# Mutating a minibinder against a bacterial putative acetyltransferase

Our target was a bacterial putative acetyltransferase.

Target sequence: MIKSIFSRFLLILAFYAPFGYRLRPWLHRIRGVKMGKNVWIAKAVYLDELHPEDIEIGDNSIINFRTTIYTHSYFGPRQKKSSGKVIIGKDVYVGPHCLILPGVKIGDCSVIKGGTVLTRNVPSHTFWGMPNPGPLATVTVPLTPGHTQEEFVKGLRPIKKKKVTPDATLD

Starting minibinder: HHHVNLTEQDREDFRQLLSEIEAQLQIVLDLMAEAIASGDDDPNSPANKELMDAAEKFVALMNKMFKKFSDEELMVLLAEQ

Modelled complex:
């Protein structure tokens, strides 16, 4: 459908366009994204290419650098009770490099820590994030050209977690 | 029935509007490149206003195209280019 191709063109345009309070949000509104007032859409933000009309973003909210919002799944089973609709409330800060999956609702005044893969609803007034990352295993066979994924997996040596007390600086 | 009947006037109108769209898109792209190169991110800058106005004009021309021709007519007209 020609209008769908035009919507995808506007998505690409908004991905690179300057002016996150004016031009980027306006381009997505033309695509059918429902947005309140004073929304910031950062650079390199991906708002679902197929069903932009299933995205709602409330007043004063911020969608930060390289965050992705999907309202449909390319993989896995379809959710029969979910429309895939994503609803972001008012005064929400979504940090950089987040992935928001279909059907997620984020309550008003919430903060999503950068780098979060958001698979569940977030209550209002909530700081939501992933725990700090840590070592999982020692790599003995790199995952680079010249090696297979199977060789890499077989070479992993798990690292046991150590409990670290915050009352002391240890090396 | 369900086939597209395009006159020579329709083709001329399409070519003229397409030419206007292409020219306006180039204006938008040039203004975007200029704003990106300068690093101007001020929401109240003259560059922001100029780019918004150009983008609005581009979208208005696209909407005029969509109002004037059906999806089926556009597929035929685009294929002729």
């Amino acid at each position: 459908m020609i209008k769908s191709i035009f919507s995808r063109f506007l998505l690409i345009l908004a991905f690179y366009a300057p002016f996150g309070y004016r031009l980027r949000p306006w381009l997505h509104r033309i695509r059918g994204v429902k947005m309140g007032k004073n929304v910031w859409i950062a650079k390199a933000v991906y708002l679902d290419e197929l069903h932009p009309e299933d995205i709602e973003i409330g007043d004063n909210s911020i969608i930060n650098f390289r965050t992705t919002i999907y309202t449909h799944s390319y993989f896995g089973p379809r959710q029969k009770k979910s429309s895939g609709k994503v609803i972001i409330g008012k005064d929400v800060y979504v940090g950089p490099h987040c992935l928001i999956l279909p059907g997620v609702k984020i309550g008003d005044c919430s903060v999503i820590k950068g780098g979060t893969v958001l698979t569940r609803n977030v209550p209002s007034h909530t700081f939501w994030g992933m725990p700090n990352p840590g070592p999982l295993a020692t790599v003995t066979v790199p995952l680079t050209p010249g090696h297979t994924q199977e060789e890499f997996v077989k070479g992993l040596r798990p690292i046991k977690k150590k409990k670290v007390t915050p009352d002391a600086t240890l090396d | 029935h369900h086939h597209v009947n395009l006159t020579e006037q329709d083709r001329e109108d399409f070519r003229q509007l397409l030419s206007e769209i292409e020219a306006q898109l180039q204006i938008v792209l040039d203004l975007m490149a200029e704003a990106i190169a300068s690093g101007d991110d001020d929401p109240n800058s003259p560059a922001n206003k100029e780019l918004m106005d150009a983008a609005e004009k581009f979208v208005a021309l696209m909407n005029k195209m969509f109002k004037k021709f059906s999806d089926e007519e556009l597929m035929v007209l685009l294929a002729e280019q």

Every structure and binding outcome here was computed, with no affinity measurement behind it.

## L78W

Introducing L78W into the binder lowered its predicted affinity for the target. L78, in the binder's third helix, had only grazed the target's I2. With tryptophan there, the complex could not be modelled reliably, so we had no new contacts to inspect. Perhaps the large ring was hard to accommodate. The starting design remained the incumbent, our best so far.

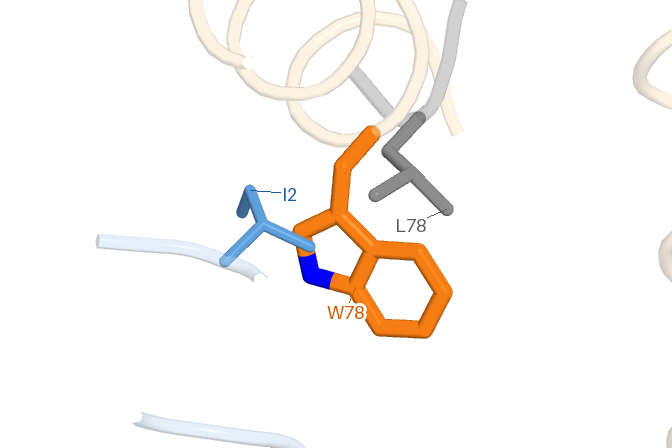
L78W beside the target's I2, with the old side chain in gray, the new one in orange and target residues in blue. Throughout, dashed lines are the polar contacts of just the one model drawn; some don't hold up in repeat predictions, and the text doesn't count them.

## M32L

Owing to M32L, the complex was predicted to weaken sharply. In the first helix, M32 had rested against the target's L13, A17 and P18, whereas the leucine design had no dependable placement. Both side chains are hydrophobic, so I would suspect shape: a slender, flexible methionine can settle where a shorter, branched leucine cannot. We kept methionine.

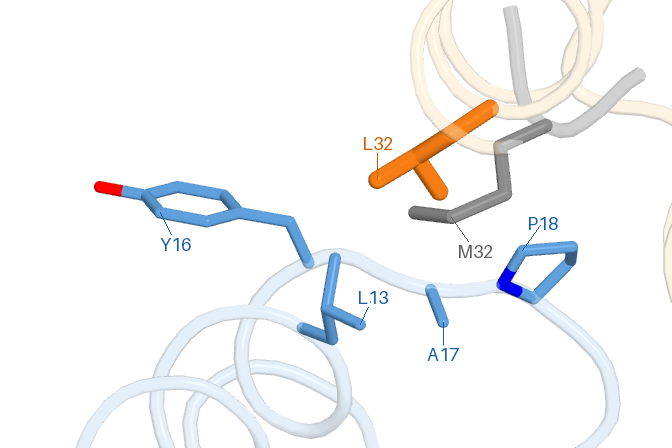
M32L with the target's L13, Y16, A17 and P18.

## M62F

Benchmarked against the incumbent, the M62F variant ranked about equally for predicted binding. Either side chain, projecting from the second helix, packed against the target's F6. Elsewhere, the binder's P43 backbone gained a hydrogen bond to target R22, while binder residues D41, F58 and V59 lost their contacts with the target's F19 backbone, F6 and I30, respectively. The ring seemed to reshuffle the interface without net benefit, and M62 stayed.

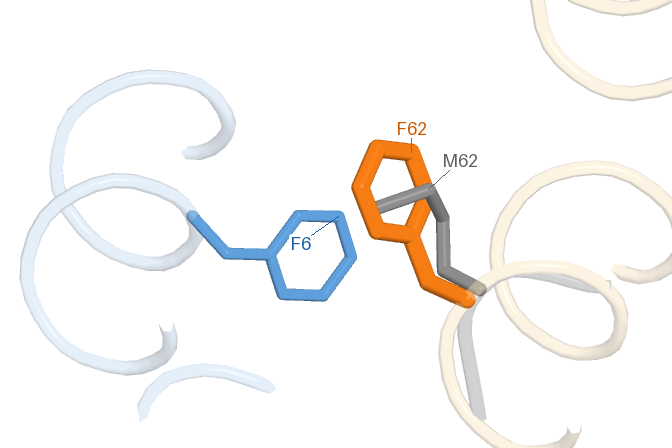
M62F with the target's F6.

## D41F

The binder bearing D41F underperformed the incumbent in predicted binding. D41, in the loop between the first two helices, had hydrogen-bonded to the backbone of the target's F19. A phenylalanine side chain cannot make that bond, which may be why this design found no convincing position on the target. We retained the aspartate.

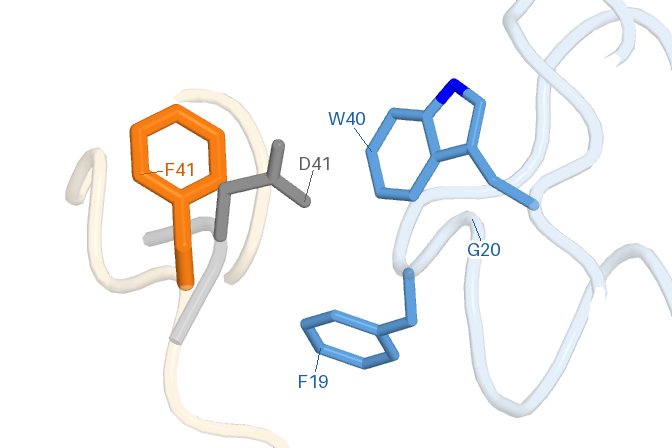
D41F with the target's F19, G20 and W40.

## F58M

Introducing F58M reduced the binder's predicted affinity. From the second helix, F58 had packed against the target's F6 and F9, an aromatic ring among aromatic rings. The methionine design gave no trustworthy arrangement. A flexible chain was presumably a poor substitute for that broad, rigid surface, and F58 stayed.

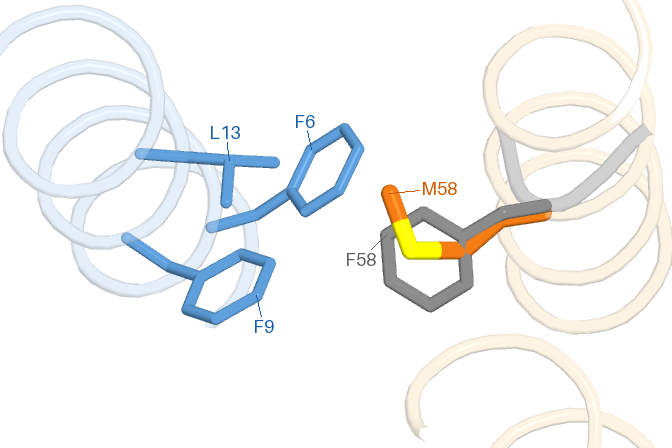
F58M with the target's F6, F9 and L13.

## D40E

With D40E, the modelled complex held together about as well as before. The binder's loop residue D40 had just brushed the target's F19, and glutamate did the same. The charge was preserved and the extra length found no new partner, so the incumbent stood.

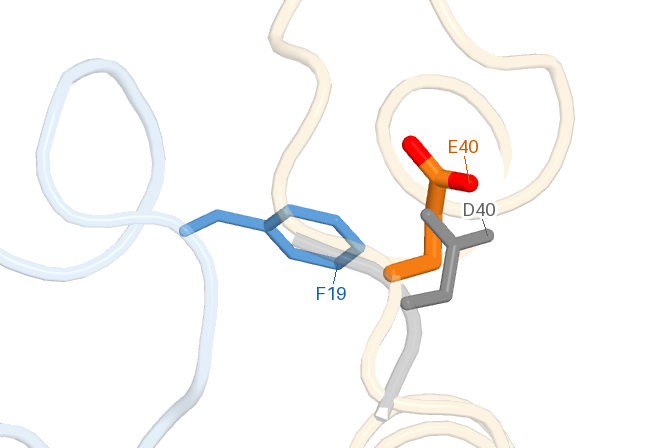
D40E with the target's F19.

## D71R

Set against the incumbent, the D71R variant ranked far lower for predicted binding. D71, in the third helix, had lightly touched the target's M1 and I2; with arginine, the binder could not be placed with any certainty. The target's chain begins here, with K3 close by, so a positive charge may have been unwelcome. We discarded the mutation.

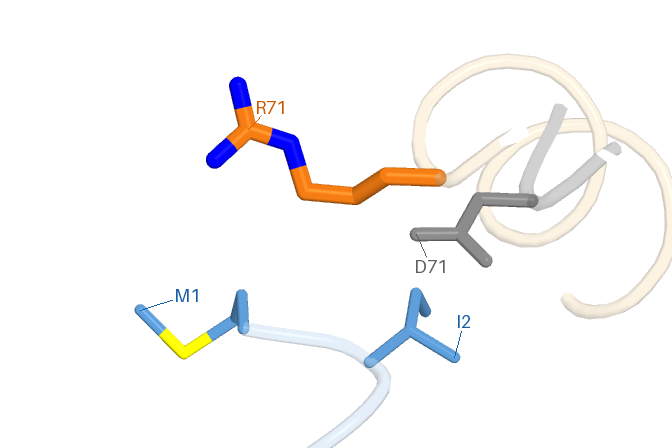
D71R with the target's M1 and I2.

## P43D

The binder bearing P43D outperformed the incumbent in predicted binding. Proline, in the binder's loop, had scarcely reached the target's R22. Aspartate lay against target F19, Y21 and R22 and hydrogen-bonded to the backbone of Y21 and R22, while the binder's D40 settled onto F19.

Think about what a carboxylate offers: it can accept hydrogen bonds from exposed backbone NH groups, which proline's ring cannot. That probably helped secure the loop. This design became the incumbent.

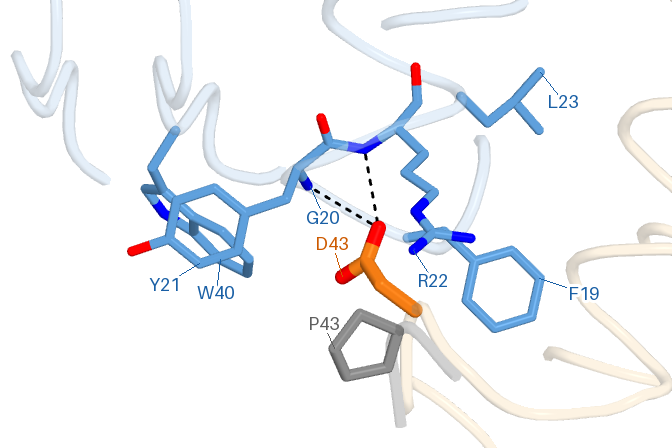
P43D with the target's F19, G20, Y21, R22, L23 and W40.

## L29F

Introducing L29F left the predicted affinity about where it was. In the first helix, L29 had made only glancing contact with the target's L13, while phenylalanine packed against both F9 and L13. You might expect a reward for that added hydrophobic contact, but none appeared, and we kept leucine.

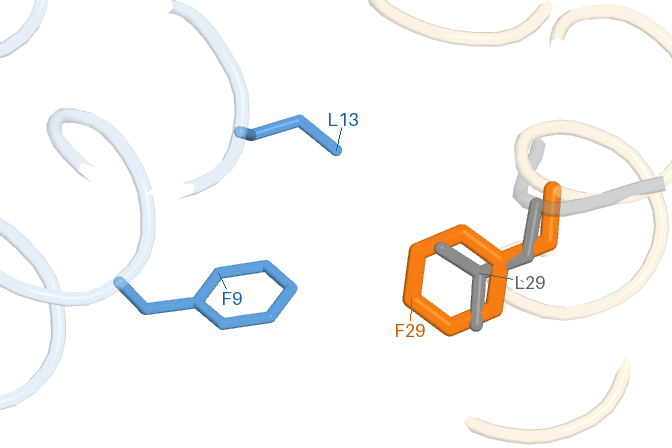
L29F with the target's F9 and L13.

## E22S

Owing to E22S, the complex was predicted to strengthen. Neither glutamate nor serine at this first-helix position made lasting contact with the target, and elsewhere the binder's M75 actually lost its packing against target I2. The contacts did not explain the gain. We carried the mutation forward, making P43D/E22S the incumbent.

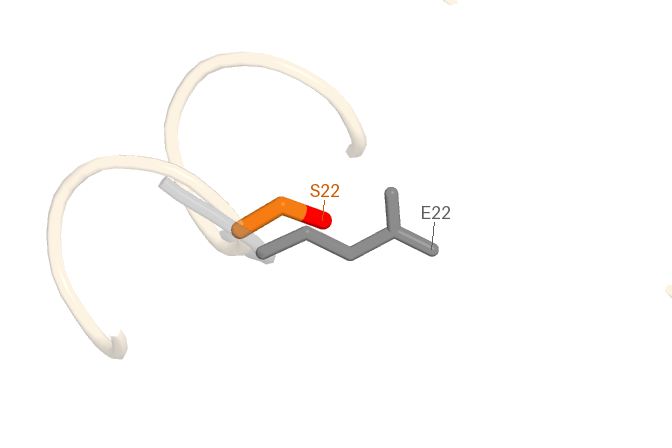
E22S, with no target residue near enough to be drawn.

## N48A

Compared with the incumbent, the N48A variant ranked higher for predicted binding. N48, in the second helix, had packed against the target's F19 and R22. Alanine kept only the F19 contact, and farther away the binder's M75 returned to target I2.

Why might a smaller residue help? A methyl group could suit the face of F19 better than a polar amide, or leave more room around R22, where the binder's D43 now sat. The incumbent became P43D/E22S/N48A.

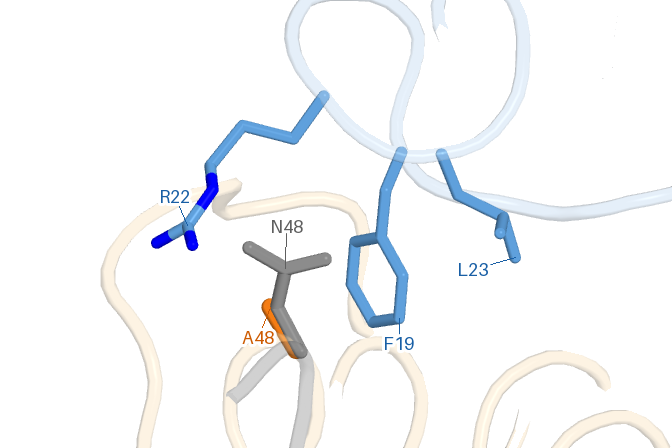
N48A with the target's F19, R22 and L23.

## L74M

The binder bearing L74M performed much like the incumbent in the predictions. Leucine and methionine both packed against the target's I2 from the third helix. Unlike position 32, this site appeared to accept either hydrophobic shape, and L74 stayed.

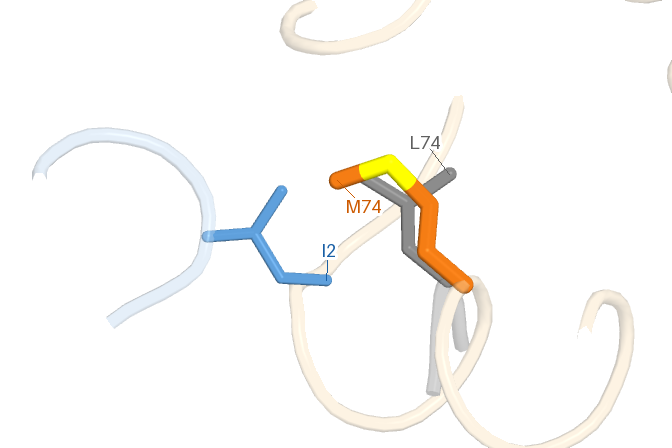
L74M with the target's I2.

## A55P

Introducing A55P lowered the predicted affinity dramatically. A55 had sat against the target's W26. Proline touched both L23 and W26, and the binder's D43 gained a hydrogen bond to the target's G20 backbone. But position 55 lies within the second helix, where proline removes a backbone hydrogen bond and tends to force a bend. That strain probably outweighed the added contacts, and we kept alanine.

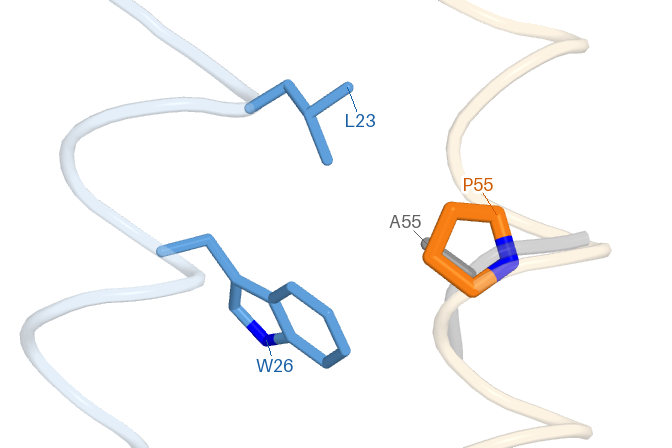
A55P with the target's L23 and W26.

## D71E

With D71E, the predicted strength of the complex was essentially unchanged. By now, the binder's D71 was hydrogen-bonding to the backbone of target M1. Glutamate bonded to the backbone of both M1 and I2 and packed against them as well. Recalling the arginine result, I would infer that charge mattered more here than the acid's reach. D71 remained.

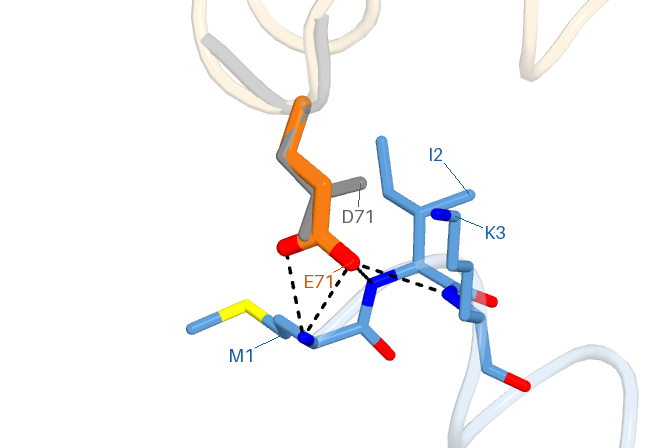
D71E with the target's M1, I2 and K3.

## L29F on P43D/E22S/N48A

Benchmarked against this newer incumbent, the L29F variant again ranked about equally for predicted binding. As before, the ring turned a faint touch on the target's L13 into packing against F9 and L13. The intervening mutations had not made that contact pay, so leucine stayed.

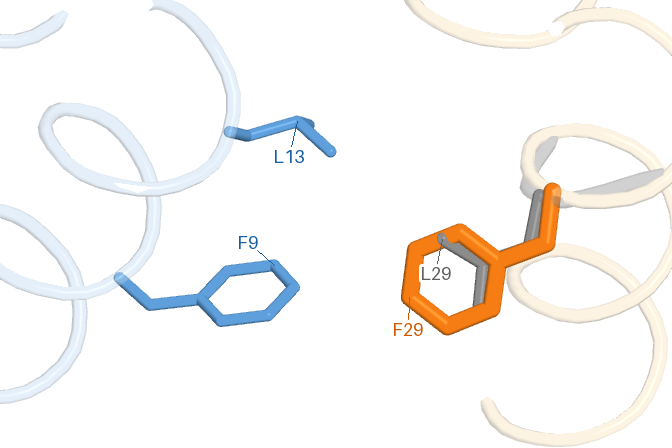
L29F with the target's F9 and L13.

## N63K

The binder bearing N63K roughly matched the incumbent in predicted binding. N63, in the second helix, had no persistent partner on the target, and lysine merely skimmed its I30. The new charge apparently found little to interact with, and we did not adopt it.

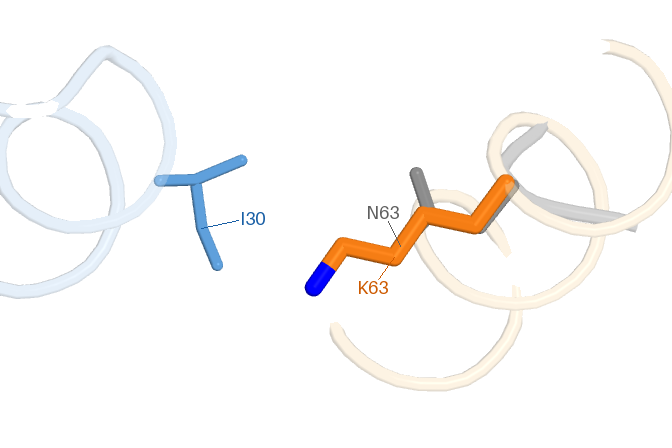
N63K with the target's I30.

## A60S

Introducing A60S kept the predicted affinity at much the same level. Neither alanine nor serine at this second-helix position engaged the target consistently. The added hydroxyl seemed to be tolerated, and the incumbent stood.

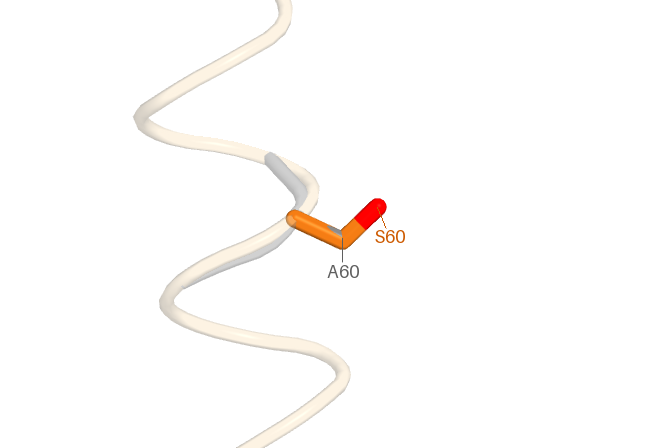
A60S, with no target residue within drawing range.

## I36V

After I36V, the complex was predicted to hold much as before. I36, in the first helix, had only skirted the target's Y16 and P18, and valine did likewise. Trimming a carbon at the margin of the interface apparently cost little. We kept isoleucine.

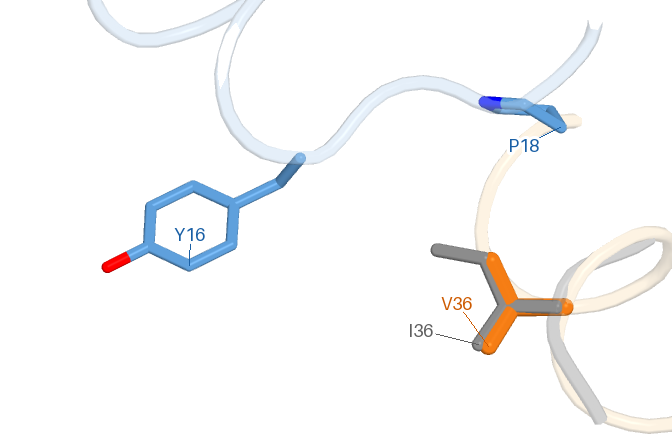
I36V with the target's Y16 and P18.

## What the predictions favored

The best design overall was P43D/E22S/N48A. It ranked far above the start for predicted binding, and its interface was modelled with confidence.

Final sequence: HHHVNLTEQDREDFRQLLSEISAQLQIVLDLMAEAIASGDDDDNSPAAKELMDAAEKFVALMNKMFKKFSDEELMVLLAEQ

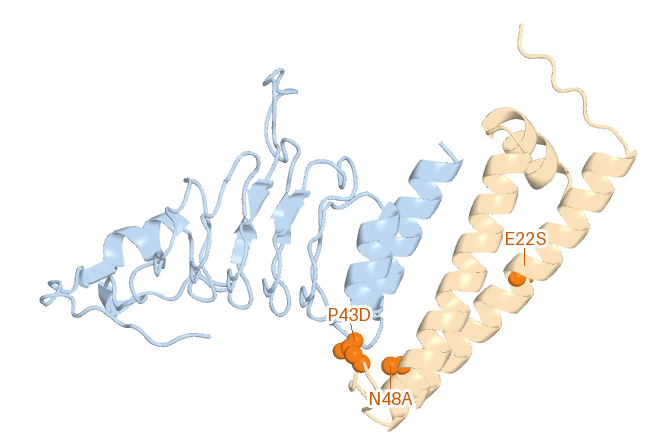
The whole final complex, with the target in pale blue, the binder in pale orange and the side chains that differ from the start as orange spheres.

So what did this target want? The predictions favored a hydrophobic face along its helices. The binder's L25, F58, M62 and F66 covered the target's F6 and F9, while F66, L74 and M75 met I2. Binder residues M32, A35 and L51 gathered around the target's P18, and M52, A55, E56 and V59 lay against its W26. Shape appeared to matter: methionine was preferred at binder position 32 and an aromatic ring at 58, whereas 29, 36, 62 and 74 tolerated the hydrophobic swaps we saw.

Where the target exposed its backbone, the predictions favored acidic partners: the binder's D41 and D43 at the target's F19 to R22 loop, and aspartate or glutamate at binder position 71 near target M1. They also favored a small alanine at 48 and, for reasons the contacts left open, serine at 22.

For your own designs, the predictions argue against proline at binder position 55, arginine at 71, phenylalanine at 41 and tryptophan at 78. They also caution against trusting added contact alone, which left modelled binding unchanged at 29 and 71 and accompanied a steep fall at 55.